The starting design was a 118-residue nanobody modelled against a bacterial thioredoxin, with its CDR2 and CDR3 loops making most of the contact. Structures and outcomes here were all computed rather than measured, with each change in binding reflecting how a structure prediction model rated that variant's interface.

Target sequence: MASAKEISDNEFNDEVLNSDKVVLVDFWAPWCGPCQAMGSILDKVAEYLKEIKFVKVNVDENPEASNTFGVMSIPTLLIFKEGKVADQMIGLQSEDALKKKLSQIK

Starting nanobody: QVQLVESGGGLVRPGGSLRLSCAASGSTLTFVLMGWYRQAPGKQRELVARITSGGRPKYADSVKGRFTISRDNAKNAVYLQMNSLKPEDTAVYYCNAYSTEGGPEDYWGQGTQVTVSS

A model of the two together, with the target as the first chain:
Amino acid sequence: MASAKEISDNEFNDEVLNSDKVVLVDFWAPWCGPCQAMGSILDKVAEYLKEIKFVKVNVDENPEASNTFGVMSIPTLLIFKEGKVADQMIGLQSEDALKKKLSQIK
Amino acid sequence: QVQLVESGGGLVRPGGSLRLSCAASGSTLTFVLMGWYRQAPGKQRELVARITSGGRPKYADSVKGRFTISRDNAKNAVYLQMNSLKPEDTAVYYCNAYSTEGGPEDYWGQGTQVTVSS
Repeated sequence: MASAKEISDNEFNDEVLNSDKVVLVDFWAPWCGPCQAMGSILDKVAEYLKEIKFVKVNVDENPEASNTFGVMSIPTLLIFKEGKVADQMIGLQSEDALKKKLSQIK
Repeated sequence: QVQLVESGGGLVRPGGSLRLSCAASGSTLTFVLMGWYRQAPGKQRELVARITSGGRPKYADSVKGRFTISRDNAKNAVYLQMNSLKPEDTAVYYCNAYSTEGGPEDYWGQGTQVTVSS
């Protein structure tokens, strides 16, 4: 089962902004129950959508990216294309909703 | 009103050099990304180089080793040093700046022509 790569604020430029792939960023925290459910769904989707890069950012330890991109609640998923925000999903998303949104980015 | 003003384009022979400059005026916005795109006749606009506010550059494969991007955050300016120019570099070069202050927004310059010909 694939797992989203956990990244820090120091890695964000290289892993997200300068990526050649579409990147989905999961903003989460350990105290957030719905974030855990979102993470499990993302792990399933990542196995089938190999062309998309999945990363996660713990907002308690890494506040810079969430501040820069205006993330006000968790879980929040930001989808980056060519270093810019292409879409946003706030709150827990079903696997089907996630797959549909990601198919529309391309 | 954010306005991106490009300069430095022109006609140059193969093997020559040009330096493109772009400054953002009319705003105190901080730009997460600044960069250069180009479009040749009949082709789609493509990334040439971009640089994060933290100074991390990214280059198209076709320009690596020949072009160098830099920025001056205090001036909200971005620069592209283009060396060893080739005819295939001929295009309109567009300045781009991306801000997230007040929501994600792209700003584009009007473009500057670069022509590499003997």

Residues are numbered sequentially along each chain, not by an antibody scheme. CDR2 lay along a target helix and the loop after it. The nanobody's T52 rested against target N13 and L17, its R56 and K58 formed salt bridges with target D14 and D20 respectively, and its R50 hydrogen-bonded to the target backbone at L17 and E82.

CDR3 gathered around K84, on a strand of the target. The nanobody's N96 hydrogen-bonded to this lysine, D106 paired with its charge, and Y98 lay against it while bonding to the backbone of target V85. From CDR1, L33 touched target G83 and K84. Farther along CDR3, T100 met the target's helical residues T68 and F69.

The first design combined N96D and P104R and was computed to be favorable. Aspartate has nearly the shape of asparagine but carries a charge, and at position 96 it turned the hydrogen bond with target K84 into a salt bridge. Where proline had only grazed target V85, arginine packed against it and hydrogen-bonded to target Q88 and the backbone of F69. The nanobody's L33 lost its contact with K84. Either edit could explain the gain, and both were carried into the working design, the best so far and the basis for the next comparison.

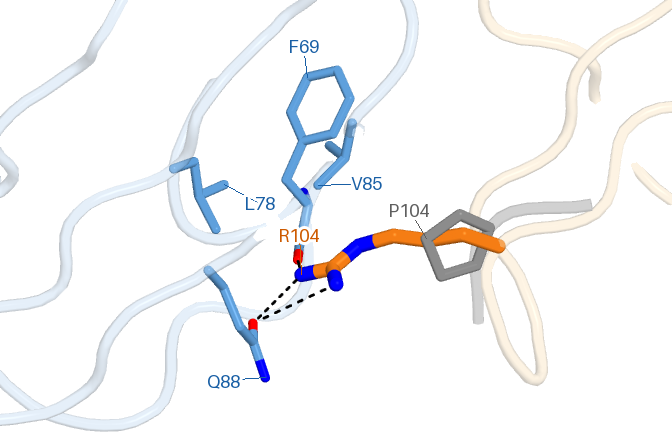
P104R beside target F69, L78, V85 and Q88, with the old side chain in gray, the new one in orange and the target's residues in blue. Throughout, dashed lines are the polar contacts of just the one model drawn; a bond that most other predictions lack is treated as absent in the text.

R50Q, in CDR2, brought a predicted gain. Arginine had spanned the backbones of target L17 and E82 and leaned on E82. The shorter, neutral glutamine kept the bond to L17, let go of E82 and added a hydrogen bond to target N18, while the nanobody's K58 picked up the backbone of target S19. An amide can both donate and accept hydrogen bonds, which may suit this polar end of the helix. The edit was kept.

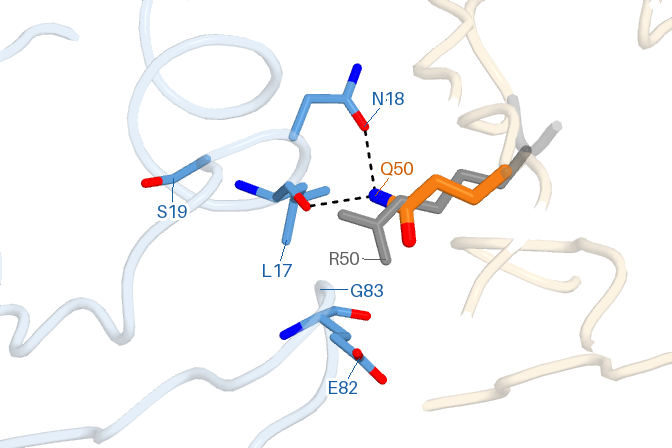
R50Q with target L17, N18, S19, E82 and G83.

G54S, also in CDR2, was predicted to stabilize the complex. Glycine had made no lasting contact, whereas serine hydrogen-bonded to target N13. The new bond was a plausible cause, though replacing glycine can also restrict a loop's flexibility. S54 joined the working design, alongside Q50, D96 and R104.

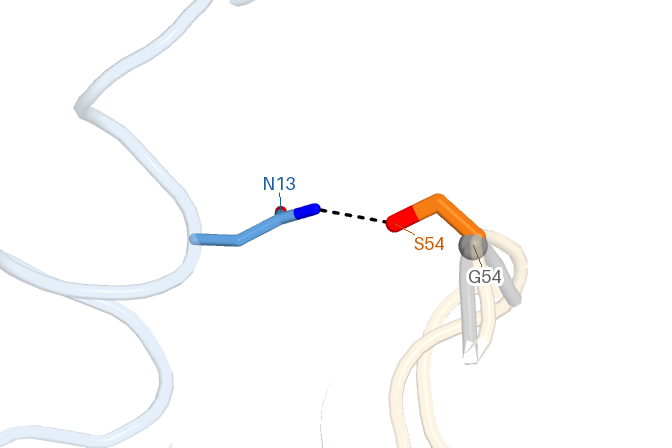
G54S next to target N13.

Reversing a CDR3 charge with R104E gave a large predicted loss. The nanobody could no longer be placed on the target with confidence, so there were no new contacts to interpret. Glutamate is shorter than arginine and cannot donate a hydrogen bond to a backbone carbonyl, so it probably could not reproduce the link to target F69 while also reaching V85 and Q88. R104 stayed.

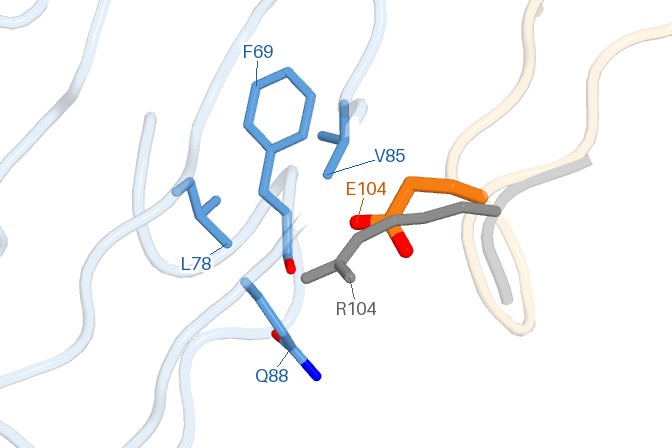
R104E with target F69, L78, V85 and Q88.

The next design paired Y98V with D106V and was computed to be strongly unfavorable. Both original residues had packed against target K84, with tyrosine also bonding to the V85 backbone and aspartate supplying a salt bridge. Valine offers neither a polar group nor a charge. No reliable pose emerged, and the loss could not be divided between the two edits, which were both dropped.

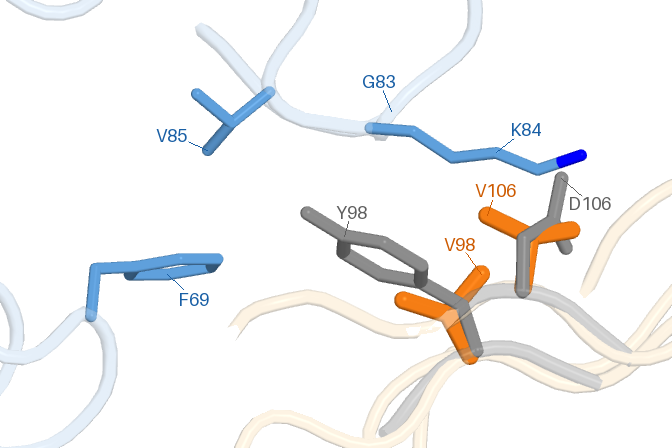
Y98V and D106V, laid onto the earlier design's pose, with target F69, G83, K84 and V85.

Y98L, made alone, was predicted to destabilize the complex greatly, and left its geometry uncertain. Leucine retains hydrophobic bulk but lacks tyrosine's flat ring and hydroxyl. This suggested that a merely greasy side chain could not replace the packing on target K84 and the hydrogen bond to the V85 backbone. The working design kept Y98.

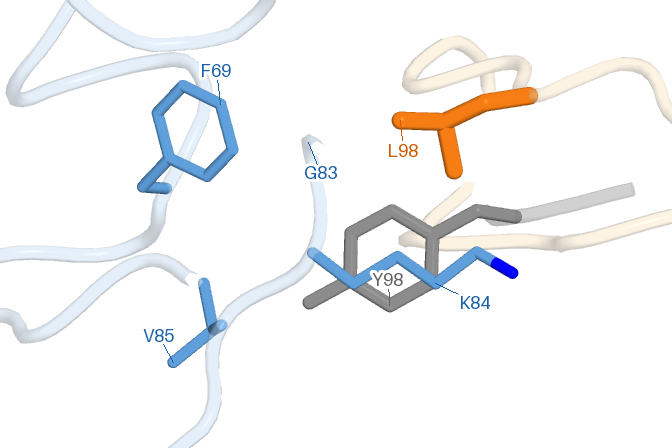
Y98L near target F69, G83, K84 and V85.

Elsewhere in CDR3, T100Y produced a large predicted loss and was set aside. The small threonine had hydrogen-bonded to the backbone of target T68 while nestling against F69. The variant had no dependable placement, but a likely explanation was that tyrosine needed more room than this close approach to the helix allowed, and held its hydroxyl too far out.

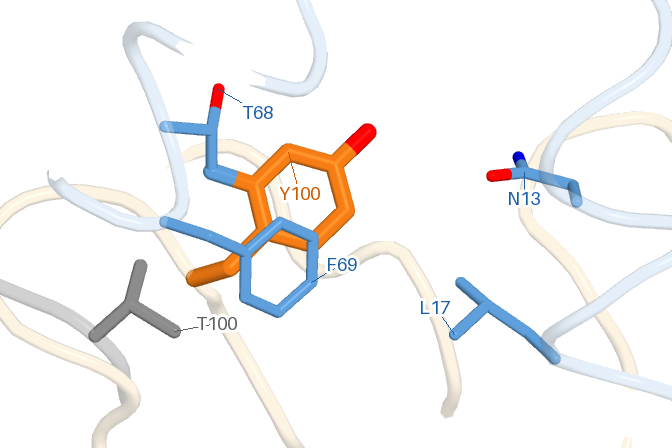
T100Y with target N13, L17, T68 and F69.

Two conservative edits, T52S and R104K, were together computed to be highly unfavorable. Serine lacks the methyl group that may have helped T52 pack on target N13 and L17. Lysine keeps arginine's charge but has fewer ways to bond to target F69 and Q88 at once. With no trustworthy pose, this design could not show which change mattered more, and neither was adopted.

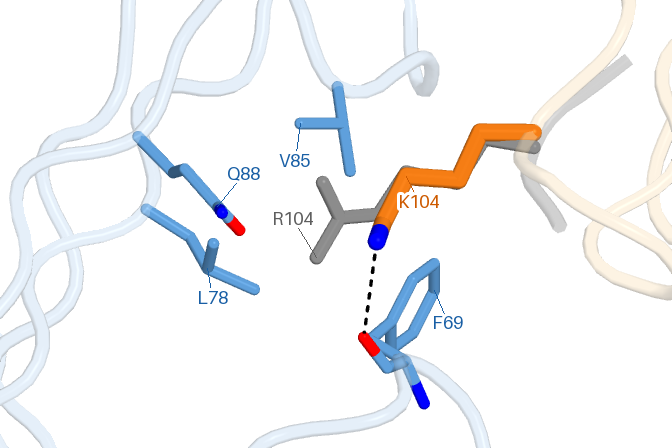
R104K, one of the paired edits, with target F69, L78, V85 and Q88.

A large predicted loss followed K58Y in CDR2. Lysine had lain against target N18 and D20, bonded to the S19 backbone and formed a salt bridge with D20. The variant did not settle into a confident binding mode. A neutral, rigid ring presumably matched this acidic loop much less well than a flexible, positive side chain, and K58 was retained.

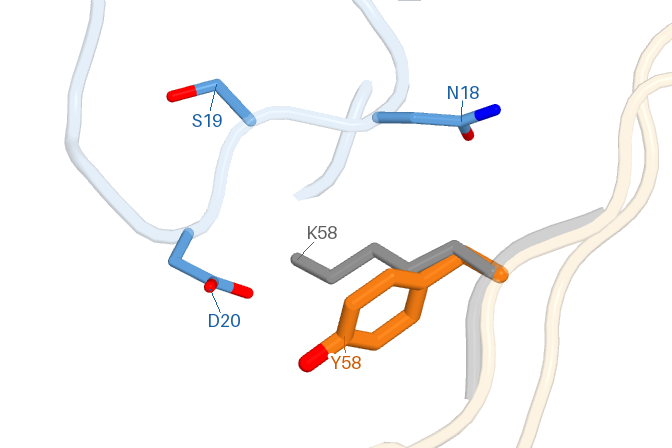
K58Y, laid onto the earlier design's pose, with target N18, S19 and D20.

D106Y was predicted to destabilize the complex severely and was discarded. It removed one of the two carboxylates paired with target K84 and put a bulky ring in its place. The resulting arrangement was too uncertain to read, so lost charge, crowding or both could have been responsible.

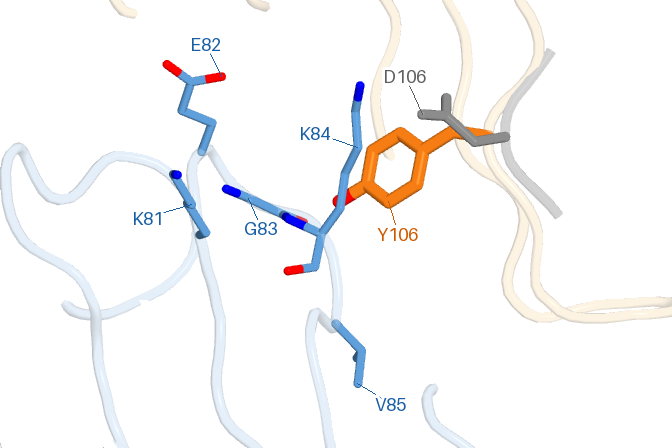
D106Y, laid onto the earlier design's pose, with target K81, E82, G83, K84 and V85.

Y98W was computed to be very unfavorable, again without a credible pose. Tryptophan is aromatic and can donate a hydrogen bond, but it is wider than tyrosine and its donor points elsewhere. The fit against target K84 and V85 therefore seemed to require more than aromatic character. The working design was unchanged.

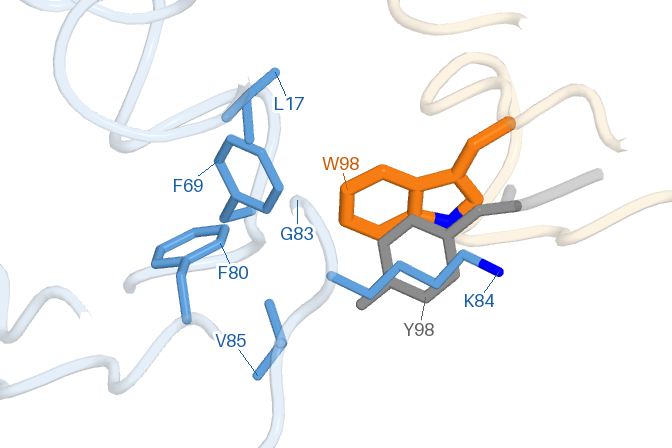
Y98W among target L17, F69, F80, G83, K84 and V85.

At the same position, Y98R led to a large predicted loss, and the model could not dock it with any certainty. Arginine has reach and hydrogen-bond donors, but would bring a positive charge next to target K84. Taken with leucine and tryptophan, it suggested that this site depended on tyrosine's particular combination of ring and hydroxyl, which remained in place.

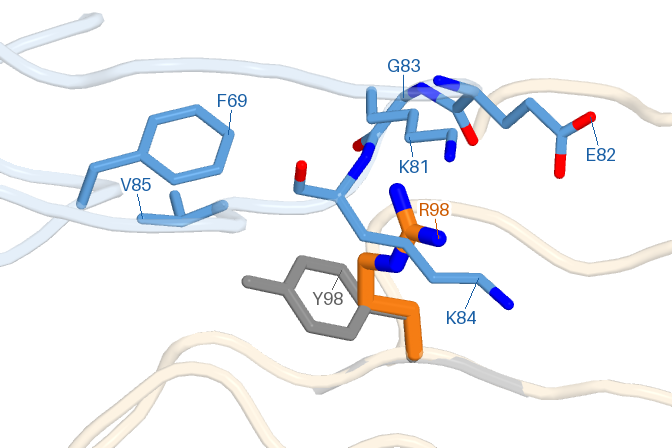
Y98R, laid onto the earlier design's pose, with target F69 and K81 through V85.

Back in CDR2, R56Y was predicted to be strongly destabilizing. Arginine had packed against target D14 and formed a salt bridge with it, while its backbone hydrogen-bonded to target N18. Tyrosine made none of these contacts and rested only on target N13. That packing was apparently a poor exchange for a charge pair and a hydrogen bond, and R56 stayed.

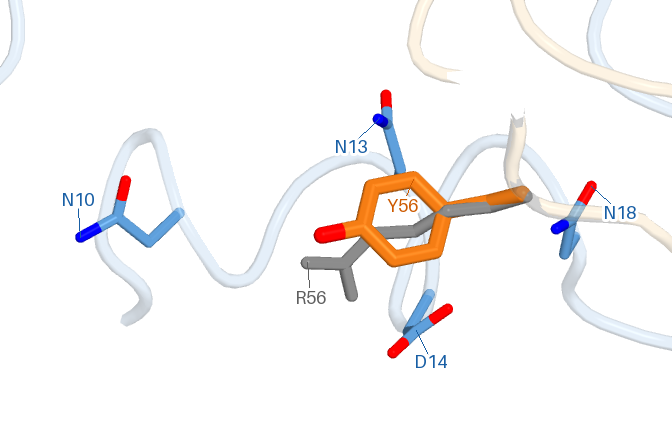
R56Y with target N10, N13, D14 and N18.

R104I came out as a large predicted loss and was not kept. Isoleucine still packed on target V85, but the hydrogen bonds to F69 and Q88 disappeared. The effects spread across the interface: the nanobody's Q50 traded target L17 and N18 for the E82 backbone, its T52 came away from L17, and its T100 gained packing on T68. Arginine's polar tip may thus have helped position the whole nanobody, which hydrophobic contact alone did not do.

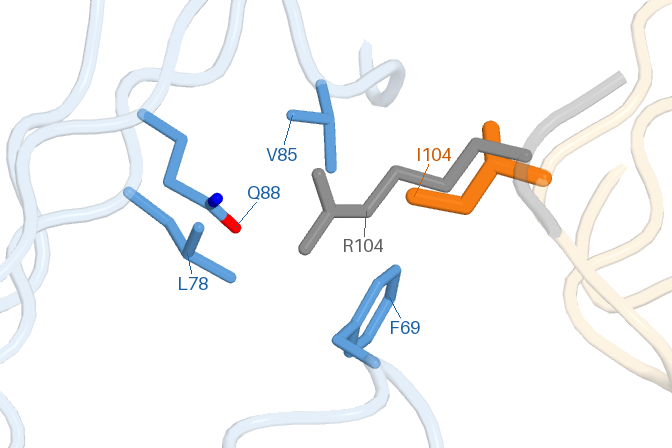
R104I with target F69, L78, V85 and Q88.

The design carrying Q50K and T52I was computed to be unfavorable. Lysine bonded to the backbones of target L17 and S19 but only packed on N18, and isoleucine spread over target N13, D14, L17 and N18. The nanobody's Y37, L47 and T100 gained contacts with target K84, E82 and T68 respectively. However, the hydrogen bonds from nanobody positions 50, 54 and 58 to target N18, N13 and S19 were lost. Broader contact may not have made up for those specific bonds. The two edits could not be judged separately, and both were left behind.

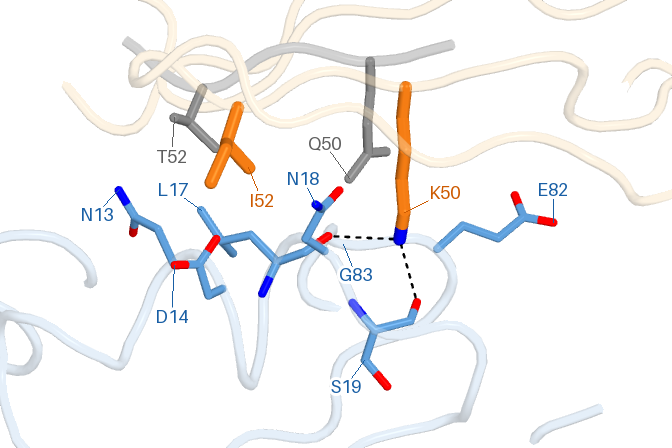
Q50K and T52I with target N13, D14, L17, N18, S19, E82 and G83.

R104K on its own gave a predicted loss. Lysine preserved the bond to the target's F69 backbone and the packing on V85 but missed Q88, suggesting that arginine's forked end was valuable for reaching two partners. The loss was smaller than when T52S accompanied this edit, so the serine had probably added a cost in that pair. The working design kept R104.

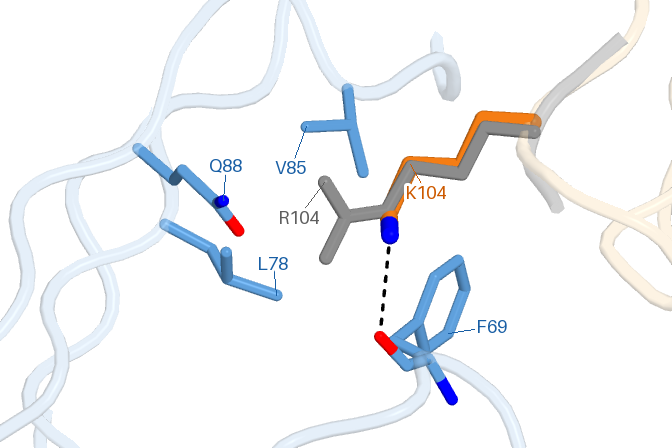
R104K as a single edit, with target F69, L78, V85 and Q88.

G55N, in CDR2, was computed to be favorable. Neither glycine nor asparagine made steady contact with the target, and the neighboring S54 lost its hydrogen bond to target N13, so the contacts did not explain the gain. A change in the loop's preferred shape was one possibility. N55 entered the working design.

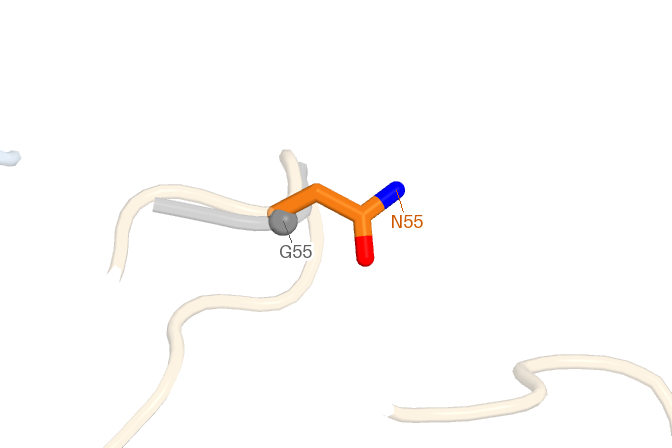
G55N, with no target residue close enough to be drawn.

Next door, S54V was predicted to be roughly neutral. Serine by now only brushed target N13, and valine did the same. With N55 present, the hydroxyl at position 54 seemed to contribute little, a reminder that a residue's role can shift when its neighbor changes. The working design retained serine.

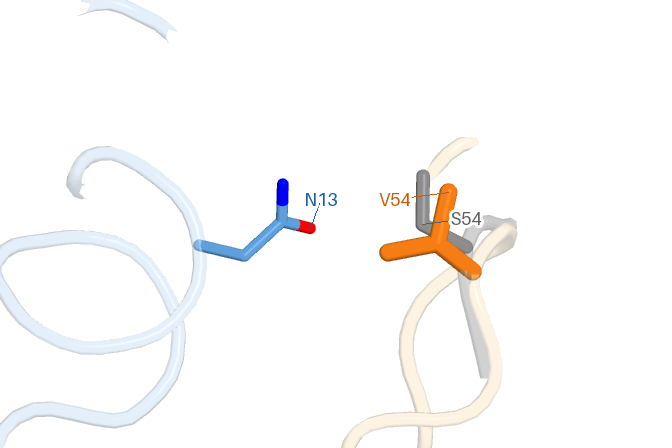
S54V next to target N13.

D106S, in CDR3, resulted in a large predicted loss and was rejected. Aspartate had packed on target K84 and paired with its charge, whereas serine held no stable contact with the target. Since a small polar residue and a bulky tyrosine had both fared badly here, the missing negative charge was a likelier common cause than crowding.

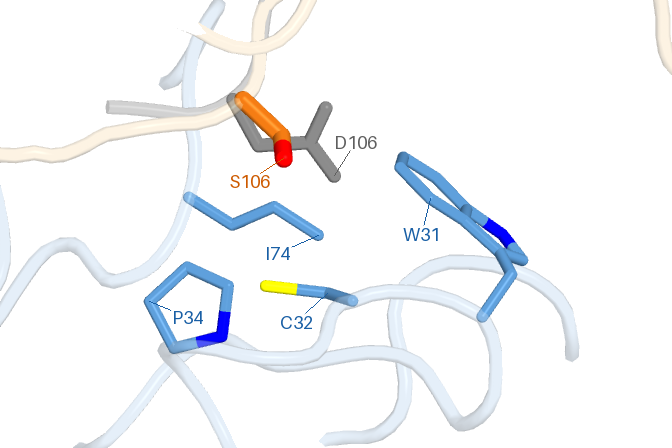
D106S, with the old binder laid onto the new pose, near target W31, C32, P34 and I74.

The best design overall carried R50Q, G54S, G55N, N96D and P104R. It showed a large predicted gain over the start and had a confidently modelled interface, in which framework residues Y37 and L47 also touched target E82.

Final nanobody: QVQLVESGGGLVRPGGSLRLSCAASGSTLTFVLMGWYRQAPGKQRELVAQITSSNRPKYADSVKGRFTISRDNAKNAVYLQMNSLKPEDTAVYYCDAYSTEGGREDYWGQGTQVTVSS

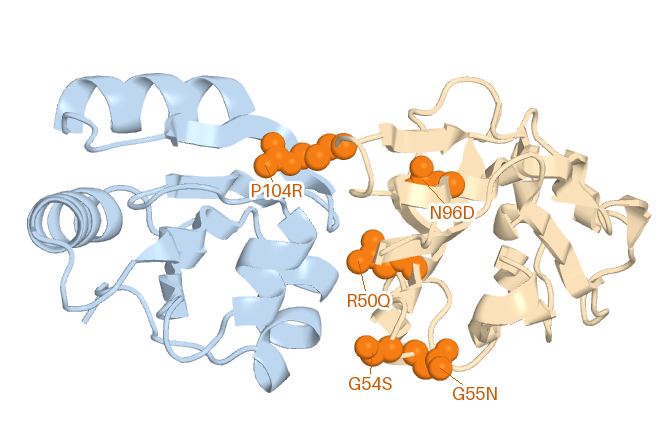
The whole final complex, with the target in pale blue, the nanobody in pale orange and the side chains that differ from the start as orange spheres.

For this target, the predictions favored a binder that surrounds target K84 with acidic side chains at positions 96 and 106 and a tyrosine at 98 that also bonds to the V85 backbone. The case for D106 was direct, while D96 was only tested together with R104. Position 104 did best as arginine, linking target F69, V85 and Q88, and position 100 did better as a compact threonine than as tyrosine. In CDR2, the predictions favored positive residues at 56 and 58 facing target D14 and D20, glutamine at 50 for target L17 and N18, and threonine at 52, although its replacements were tried only in pairs. Serine and asparagine were preferred to glycine at 54 and 55, with valine tolerated at 54.

The changes to avoid, by these predictions, were removing a salt-bridge partner, putting an aromatic ring where a charged or small polar residue already fitted, and replacing Y98 or R104, even with a close chemical relative.